The target was a DUF2384 domain-containing protein from Actinomycetota.

Target sequence: MASPATAFGSITETDVRRGVPVTSVSAAAAALQLPVAEVLEWLSISPRTWVRRKQQGVLDVLEGDRVARLHRLVRRAQAILGGVAEGRTWLTTPQHALHRRTPLAVAATEVGADAVFQLLGRIEHGVFS

Starting nanobody, numbered sequentially along the chain: QVQLQESGGGLVQAGGSLRLSCAASGNISSIDAMGWYRQAPGKEREFVAGIAGGNTDYADSVKGRFTISRDNAKNTVYLQMNSLKPEDTAVYYCAAFSLGSFRHYWGQGTQVTVSS

The two are predicted to dock like this:
Amino acid sequence: MASPATAFGSITETDVRRGVPVTSVSAAAAALQLPVAEVLEWLSISPRTWVRRKQQGVLDVLEGDRVARLHRLVRRAQAILGGVAEGRTWLTTPQHALHRRTPLAVAATEVGADAVFQLLGRIEHGVFS
Amino acid sequence: QVQLQESGGGLVQAGGSLRLSCAASGNISSIDAMGWYRQAPGKEREFVAGIAGGNTDYADSVKGRFTISRDNAKNTVYLQMNSLKPEDTAVYYCAAFSLGSFRHYWGQGTQVTVSS
Repeated sequence: MASPATAFGSITETDVRRGVPVTSVSAAAAALQLPVAEVLEWLSISPRTWVRRKQQGVLDVLEGDRVARLHRLVRRAQAILGGVAEGRTWLTTPQHALHRRTPLAVAATEVGADAVFQLLGRIEHGVFS
Repeated sequence: QVQLQESGGGLVQAGGSLRLSCAASGNISSIDAMGWYRQAPGKEREFVAGIAGGNTDYADSVKGRFTISRDNAKNTVYLQMNSLKPEDTAVYYCAAFSLGSFRHYWGQGTQVTVSS
């Protein structure tokens, strides 16, 4: 039974917990200009699981949390580095500060994501302080 | 926030075509993906088609028959449904997703009925 809030606009916290729509994966792929298959690999979603998720229309909770983390990272990088292309390029380019790994690859874990957010914070303060 | 308004549903004979439209208004710059879902009586809502940037994706059951497209100037997403079958009968919902705010937006739905 669909909630009235879902039918008419903004989604409540309860609606978010019911499942992140599978279109969130396409949104992440577009923001990063990566194939959907590569984003699925980052999310640890196998091709077999992906077929099932599309039938269900929603991701599971852990997959949804990982997509949310990815998008927060993308938006933060865009904001600090000056735009969509700049954020995308930085996230997908090996960084010396990350031992020649890409920020996207490092951010696949929560600990790694913290390190990438800290690096972005250092870049922001070094430029504007 | 974001408001979605569907149109174009109705009654059509099997083998026919319909074109659904979904106009978005409000804070549309925050929307990363749009798409269509459907729900038949007594069944769970299922994904039909999605569009983000230049990428499209489809449920296996509609691939080759349905086409999703976007008119950026009008902030409108379309679903062209060809070769319709009785099993396509459902309420079709437009959906939009904002990754940054982690929000989903849904329209009120439009009924599509395919008679044999």

All structures and binding outcomes described here were predicted by computation, and none is an experimental measurement.

## Variant 1: positions 32 and 99

The first variant was Asp32Tyr + Leu99Ile. In the starting nanobody, Asp32 of CDR1 rested against target Ala27, and Leu99 of CDR3 against target His71. The pair ranked far lower than the parent sequence, meaning the best design so far, and was discarded. No reliable bound structure emerged. The tyrosine may have been too bulky, or isoleucine's branching awkward for the loop, but the effects could not be separated.

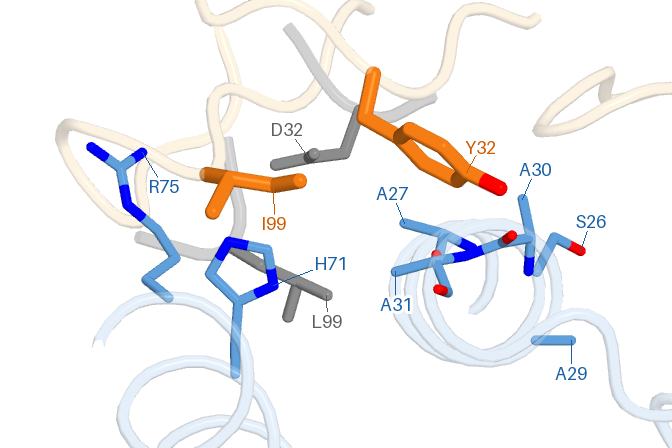
Asp32Tyr + Leu99Ile overlaid on the parent's pose near target Ala27, Ala31 and His71, with old side chains gray, new ones orange and target residues blue. Throughout, dashed lines are the polar contacts of just the one model drawn; the text follows the consensus of the predictions, so the two can differ.

## Variant 2: position 50

Gly50Gln added a side chain at a CDR2 position that had no persistent target contact. The calculation favored it, and it became the parent sequence. The glutamine lay against target Thr23 and Ser26 and hydrogen-bonded to both, including the Thr23 backbone. An amide suits such small polar neighbors, which probably explained the gain. Elsewhere, binder Leu99 reached target Ala31, while binder Phe102 lost target Val20.

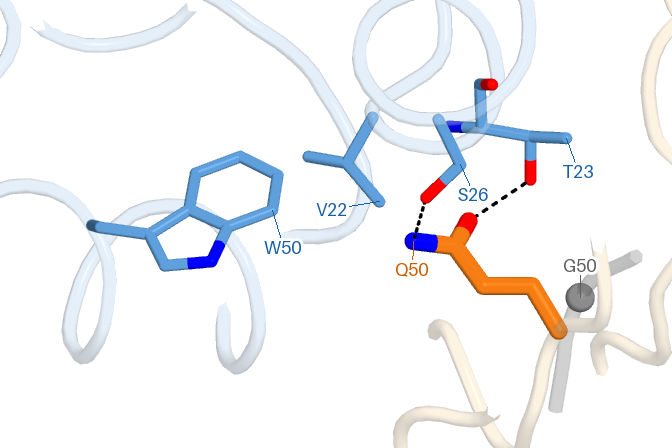
Gly50Gln with target Val22, Thr23, Ser26 and Trp50.

## Variant 3: position 32

Asp32Asn altered the CDR1 residue that now touched target Ala27 and Ala31. This variant ranked far lower and was dropped. Its placement on the target was uncertain. Asparagine keeps aspartate's size but removes its charge, so the carboxylate itself seemed to matter. Contact with alanines did not explain why; a role in shaping the binder's loops was one possibility.

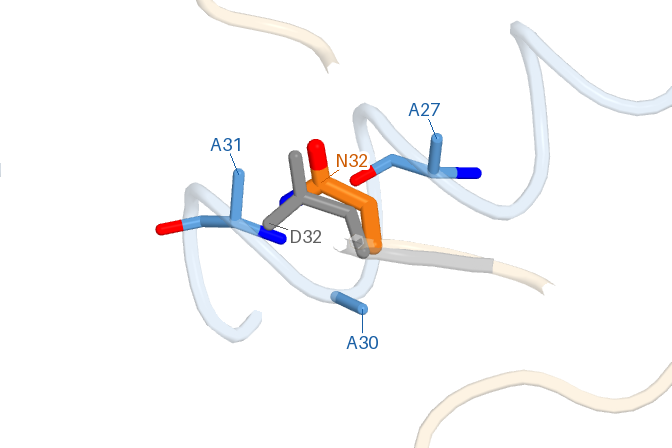
Asp32Asn overlaid on the parent's pose near target Ala27, Ala30 and Ala31.

## Variant 4: positions 99 and 104

Leu99Phe + His104Gln changed CDR3. Leu99 had contacted target Ala28, Ala31 and His71, its backbone hydrogen-bonding to His71, while His104 had leaned on target Pro21. The variant ranked higher, and both swaps were carried forward.

Phe99 preserved leucine's interactions and extended to target Ala27, Leu70 and Val74; Gln104 stayed on Pro21. As the pose shifted, binder Phe97 gained target Thr23 and binder Phe102 regained target Val20, but binder Gln50 lost its hold on Thr23. Fuller coverage of a largely nonpolar helical surface by the ring was a plausible cause, though neither swap was tested alone.

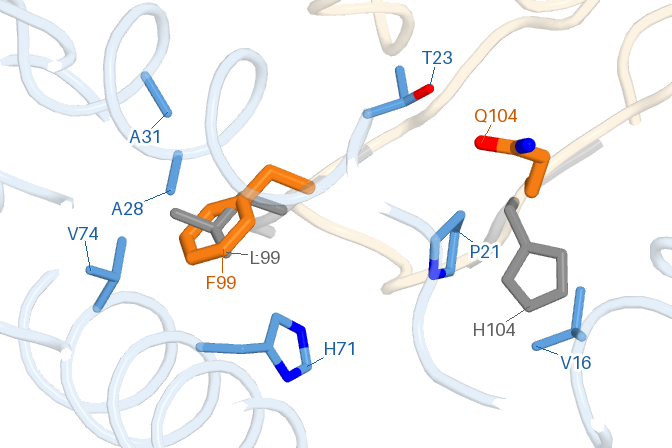
Leu99Phe + His104Gln with target Pro21, Thr23, Ala28, Ala31, His71 and Val74.

## Variant 5: position 103

Arg103Tyr replaced a CDR3 residue with no stable target partner. It was disfavored by the calculation, leaving the parent sequence in place. The tyrosine nevertheless settled against target Phe8, Gly9 and Ser10, and target Thr23 traded binder Phe97 for Gln50. Added contact was thus no guarantee of a better prediction, and the contacts did not reveal what arginine had contributed.

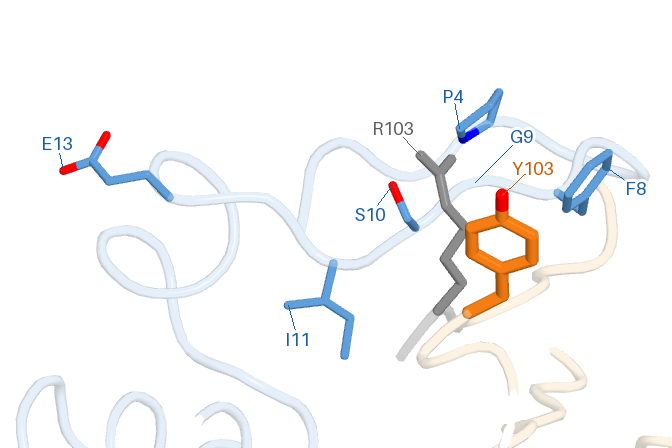
Arg103Tyr with target Phe8, Gly9, Ser10 and Glu13.

## Variant 6: positions 97 and 102

In Phe97Ile + Phe102Trp, both swaps fell on CDR3 rings. Phe97 had covered target Pro21, Thr23, Ser24 and Ala27, and Phe102 had met target Val20, Val67, Ala68 and His71. The result ranked far lower and was not kept.

The nanobody adopted a different pose. Ile97 touched only target Phe8, while Trp102 formed a backbone-to-backbone hydrogen bond with Phe8 and lay against it and target Gly9, His71, Val74 and Arg75. Shrinking one side chain while enlarging the other probably spoiled the original fit.

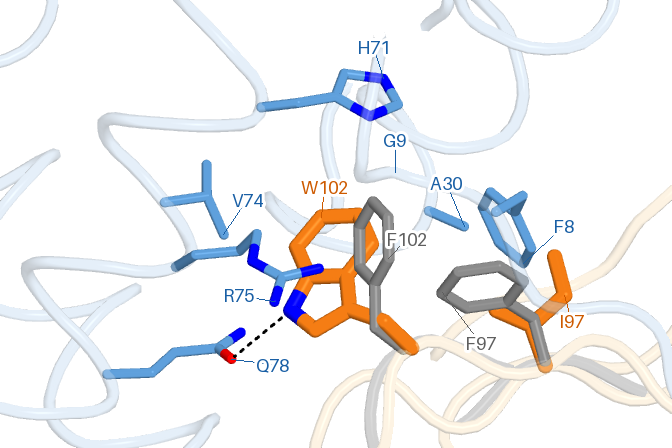
Phe97Ile + Phe102Trp, with the old binder overlaid on the new pose, near target Phe8, Gly9, His71, Val74 and Arg75.

## Variant 7: positions 104 and 105

Gln104Thr + Tyr105Asn came at the end of CDR3, where Gln104 touched target Pro21 and Tyr105 by now had no regular partner. The ranking was essentially unchanged, so the parent sequence stood. Thr104 maintained the Pro21 contact, Asn105 remained unengaged, and target Thr23 again passed from binder Phe97 to Gln50. Both positions appeared to tolerate smaller polar residues.

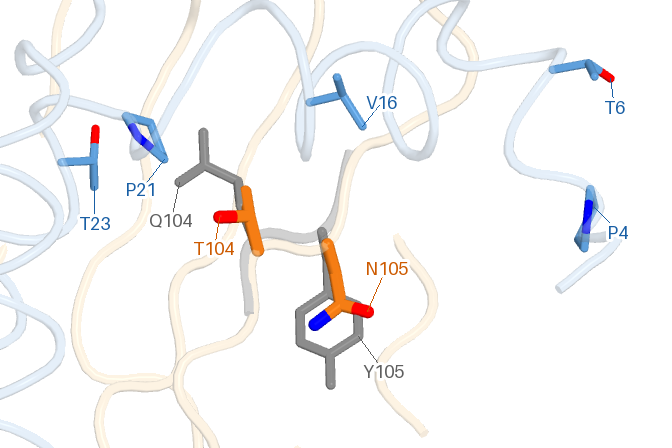
Gln104Thr + Tyr105Asn with target Pro4, Thr6, Pro21 and Thr23.

## Variant 8: position 52

Ala52Val enlarged a CDR2 side chain that sat against target Ser26. The calculation disfavored the swap, and alanine was retained. Valine still touched Ser26, but the pose moved: binder Ala33 lost target Ala27, and binder Gln50 took over from Phe97 at target Thr23. The extra methyl groups probably nudged the binder away from a close fit against this helix.

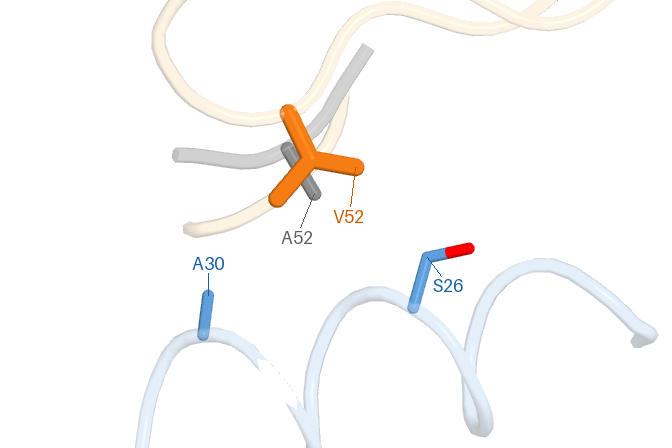
Ala52Val with target Ser26 and Ala30.

## Variant 9: positions 101 and 103

Ser101Gly + Arg103Tyr involved a CDR3 serine that only grazed target His71 and an arginine without a lasting contact. The combination ranked far lower and was set aside. It yielded no trustworthy pose. Because Arg103Tyr alone had been less damaging, the glycine probably added to the loss, perhaps by loosening a loop that already had a glycine at position 100.

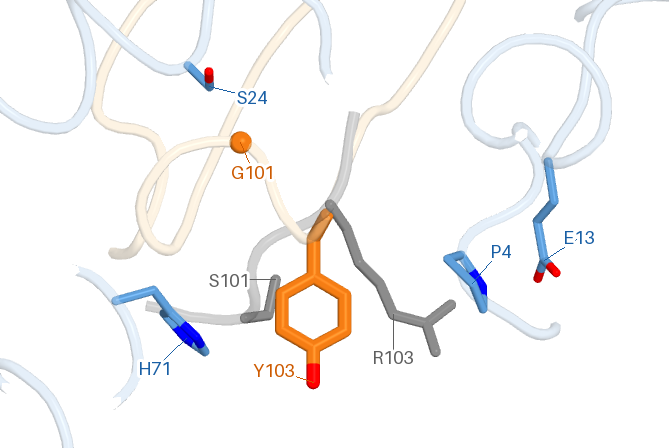
Ser101Gly + Arg103Tyr overlaid on the parent's pose near target Pro4, Glu13, Ser24 and His71.

## Variant 10: positions 103 and 105

Arg103Lys + Tyr105Arg exchanged CDR3 residues that did not consistently touch the target. This variant ranked below the parent sequence and went no further. Neither new side chain found a partner, the pose shifted, and binder Phe102 lost target Ala68. The effect was presumably indirect, and keeping a positive charge at 103 while adding another nearby did not prevent it.

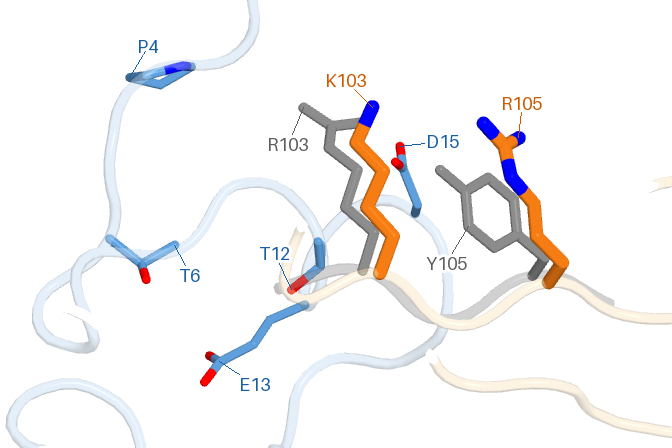
Arg103Lys + Tyr105Arg with target Thr12, Glu13 and Asp15.

## Variant 11: positions 98 and 101

Ser98Val + Ser101Ala removed hydroxyl groups from CDR3. Ser98 had no sustained target contact, and Ser101 just brushed target His71. The pair was favored by the calculation and entered the parent sequence. Val98 and Ala101 engaged the target no more than the serines had, but binder Gln104 acquired a hydrogen bond to target Thr23. The swaps may together have steadied the loop in a shape suited to the site.

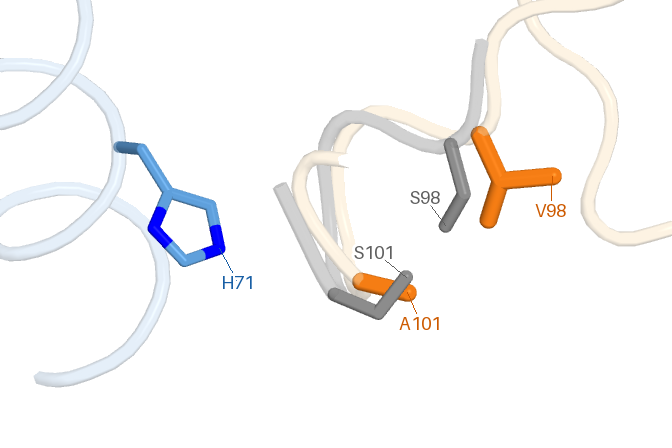
Ser98Val + Ser101Ala with target His71.

## Variant 12: positions 32 and 99

Asp32His + Phe99Pro replaced the aspartate beside target Ala27 and the ring spanning target Ala27, Ala28, Ala31, Leu70, His71 and Val74. The calculation strongly disfavored it, and neither swap was adopted. The complex could not be modelled with confidence. Proline lacks both the ring's reach and a backbone NH, and might have disturbed the main-chain hydrogen bond to His71, although losing Asp32 could have sufficed.

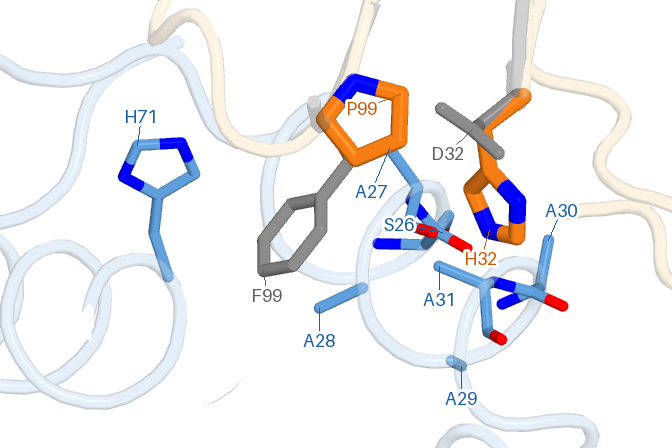
Asp32His + Phe99Pro overlaid on the parent's pose near target Ala27, Ala28, Ala31 and His71.

## Variant 13: positions 33 and 102

Ala33Gln + Phe102Tyr acted where Ala33 of CDR1 met target Ala27 and Phe102 nestled among target Val20, Val67, Ala68 and His71. It ranked far lower, so the parent sequence remained. No dependable pose was found. Both swaps added bulk and polarity at mostly nonpolar contacts, and either could have caused crowding or buried an unpaired polar group.

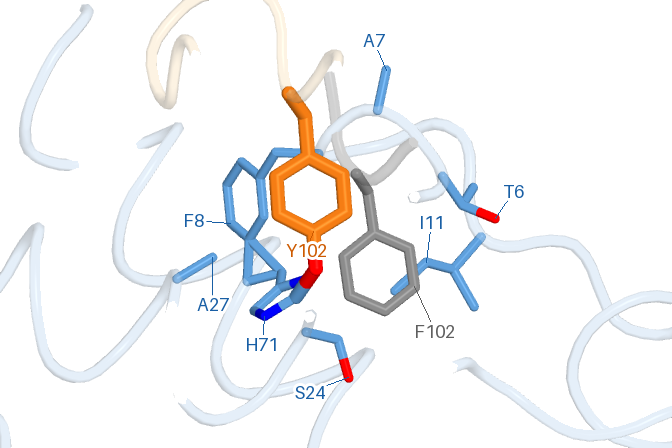
The Phe102Tyr swap with target Phe8, Ile11, Ser24, Ala27 and His71.

## Variant 14: positions 99 and 103

Phe99Ser + Arg103Gly removed the ring lying between target Ala27 and Val74, together with an arginine that now hydrogen-bonded to the backbone of target Gly9. The variant was heavily disfavored and abandoned. Its binding geometry was unresolved. Serine could hardly cover the same nonpolar patch, and glycine offered no side chain for hydrogen bonding, so both probably contributed.

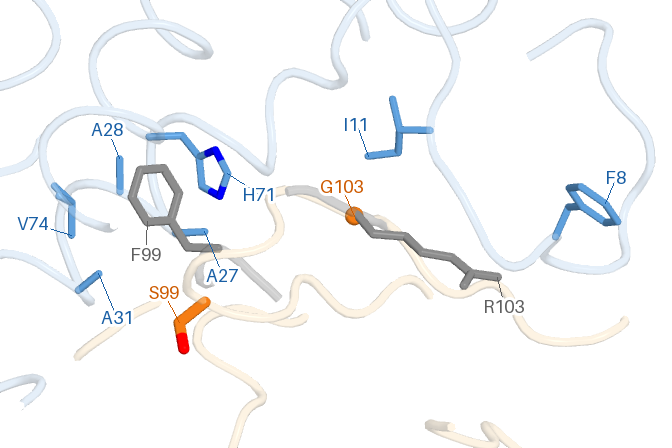
Phe99Ser + Arg103Gly overlaid on the parent's pose near target Phe8, Ala27, Ala31, His71 and Val74.

## Variant 15: position 54

Gly54Asp introduced a charge at a CDR2 position clear of the target. It ranked about level with the parent sequence and was not carried forward. The aspartate also stayed clear, although neighboring binder Asn55 touched target Val36. The position probably faced solvent, where a carboxylate costs little.

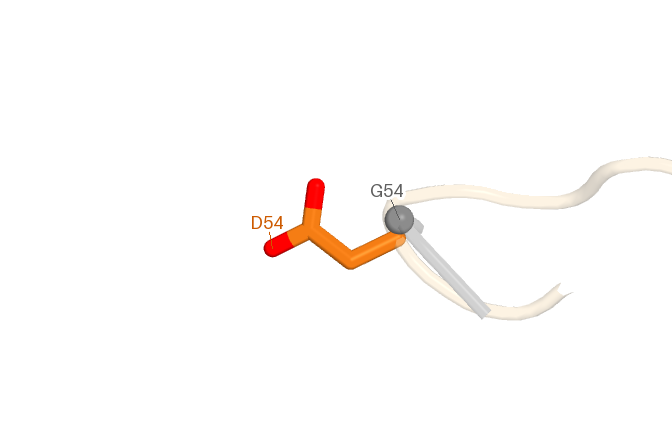
Gly54Asp, with no target residue near enough to be drawn.

## Variant 16: positions 58 and 97

Tyr58Asp + Phe97Leu paired CDR2 and CDR3 swaps. The Tyr58 backbone had hydrogen-bonded to target Lys54, and Phe97 had lain across target Pro21, Thr23, Ser24 and Ala27. Ranking far lower, the variant was discarded. It gave no credible bound arrangement. As with isoleucine earlier, an aliphatic residue may have been a poor substitute for the flat ring at 97, but an accompanying swap clouded each comparison.

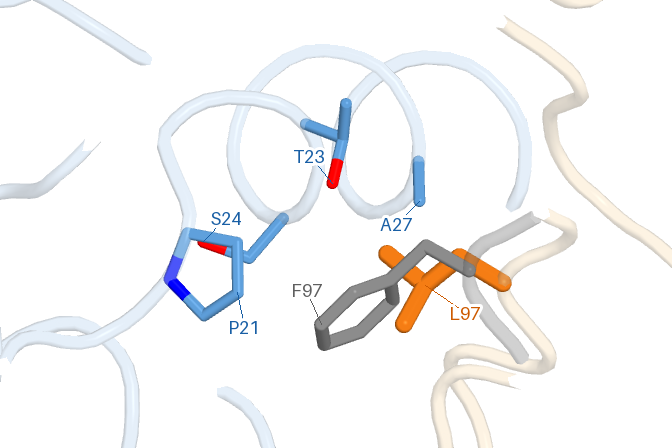
The Phe97Leu swap with target Pro21, Thr23, Ser24 and Ala27.

## Variant 17: positions 32 and 104

Asp32Phe + Gln104Tyr placed rings where Asp32 touched target Ala27 and where Gln104 touched target Pro21 and hydrogen-bonded to target Thr23. The calculation ranked it far lower, and the parent sequence was kept. The pose was too uncertain to interpret. Every variant lacking Asp32 had fared similarly, so this one said little about tyrosine at 104.

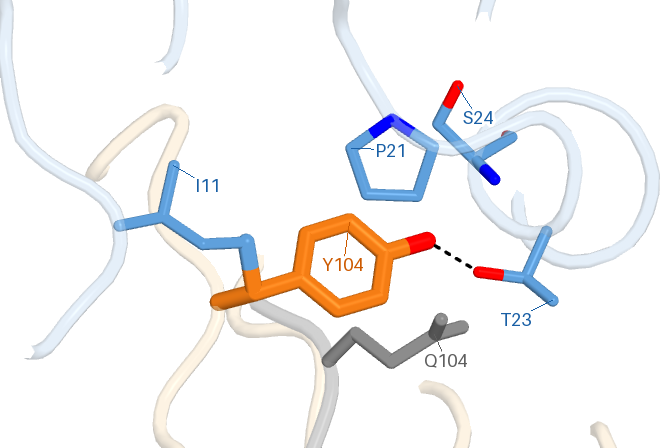
The Gln104Tyr swap with target Ile11, Pro21, Thr23 and Ser24.

## Variant 18: positions 50 and 55

Gln50Gly + Asn55Asp restored the original glycine and added a charge to CDR2. Gln50 had been hydrogen-bonding to target Ser26, while Asn55 had no steady partner. This variant ranked higher and replaced the parent sequence.

Neither new residue contacted the target persistently, but framework Phe47 gained a backbone-to-backbone hydrogen bond with target Lys54. Glutamine, useful earlier, had lost its Thr23 bonds in variant 4, and removing it may have let the framework settle closer. A longer-range electrostatic contribution from Asp55 could not be excluded.

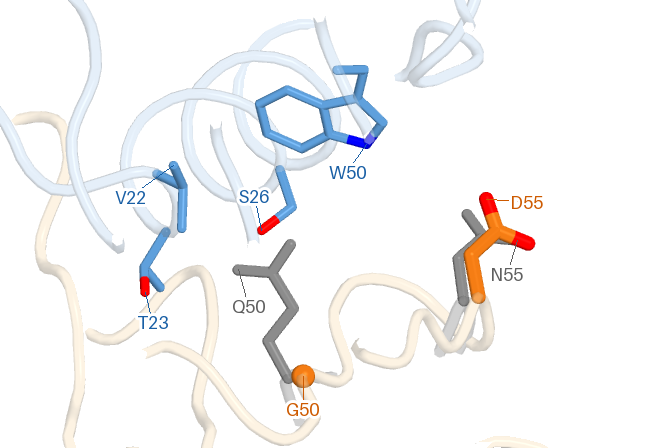
Gln50Gly + Asn55Asp with target Val22, Thr23, Ser26 and Trp50.

## The resulting design

Variant 18 was the best overall, ranking far higher than the starting nanobody with a confidently predicted interface. It differed from the start by Asn55Asp + Ser98Val + Leu99Phe + Ser101Ala + His104Gln.

Final sequence: QVQLQESGGGLVQAGGSLRLSCAASGNISSIDAMGWYRQAPGKEREFVAGIAGGDTDYADSVKGRFTISRDNAKNTVYLQMNSLKPEDTAVYYCAAFVFGAFRQYWGQGTQVTVSS

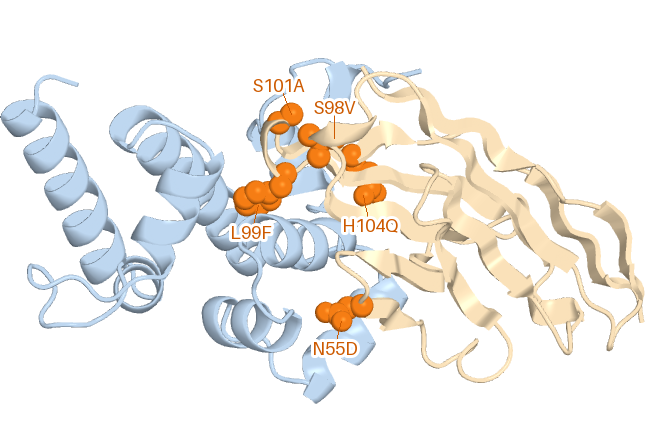
The whole final complex, with the target pale blue, the binder pale orange and side chains differing from the start as orange spheres.

The predictions favored a binder whose CDR3 presented phenylalanines to largely nonpolar target surfaces: Phe97 across Pro21, Thr23, Ser24 and Ala27; Phe99 between the Ala27–Ala31 and Leu70–Val74 helical segments; and Phe102 among Ile11, Val20, Val67, Ala68 and His71. The binder backbone at Phe99 and Gly100 hydrogen-bonded to target His71, and at Gly100 also to Arg75.

Polar partners completed the modelled interface. Binder Tyr37 and Gln104 hydrogen-bonded to target Thr23, while binder Asp57 formed a salt bridge with target Lys54 and a hydrogen bond with target Trp50. Lys54 also engaged the backbone of binder Phe47 and Tyr58, despite the like charge of binder Lys63 nearby.

The calculation favored keeping aspartate at binder position 32, alanine at 52 and arginine at 103, and probably a small residue at 33. Valine at 98 and alanine at 101 were favored as a pair, position 50 depended on context, and 54, 104 and 105 tolerated some polar swaps. The changes to avoid, by these predictions, were loss of Asp32, added bulk against the target's Ser26–Ala27 surface, glycine at 101 and replacement of the CDR3 phenylalanines, with the evidence for the last two coming only from paired swaps.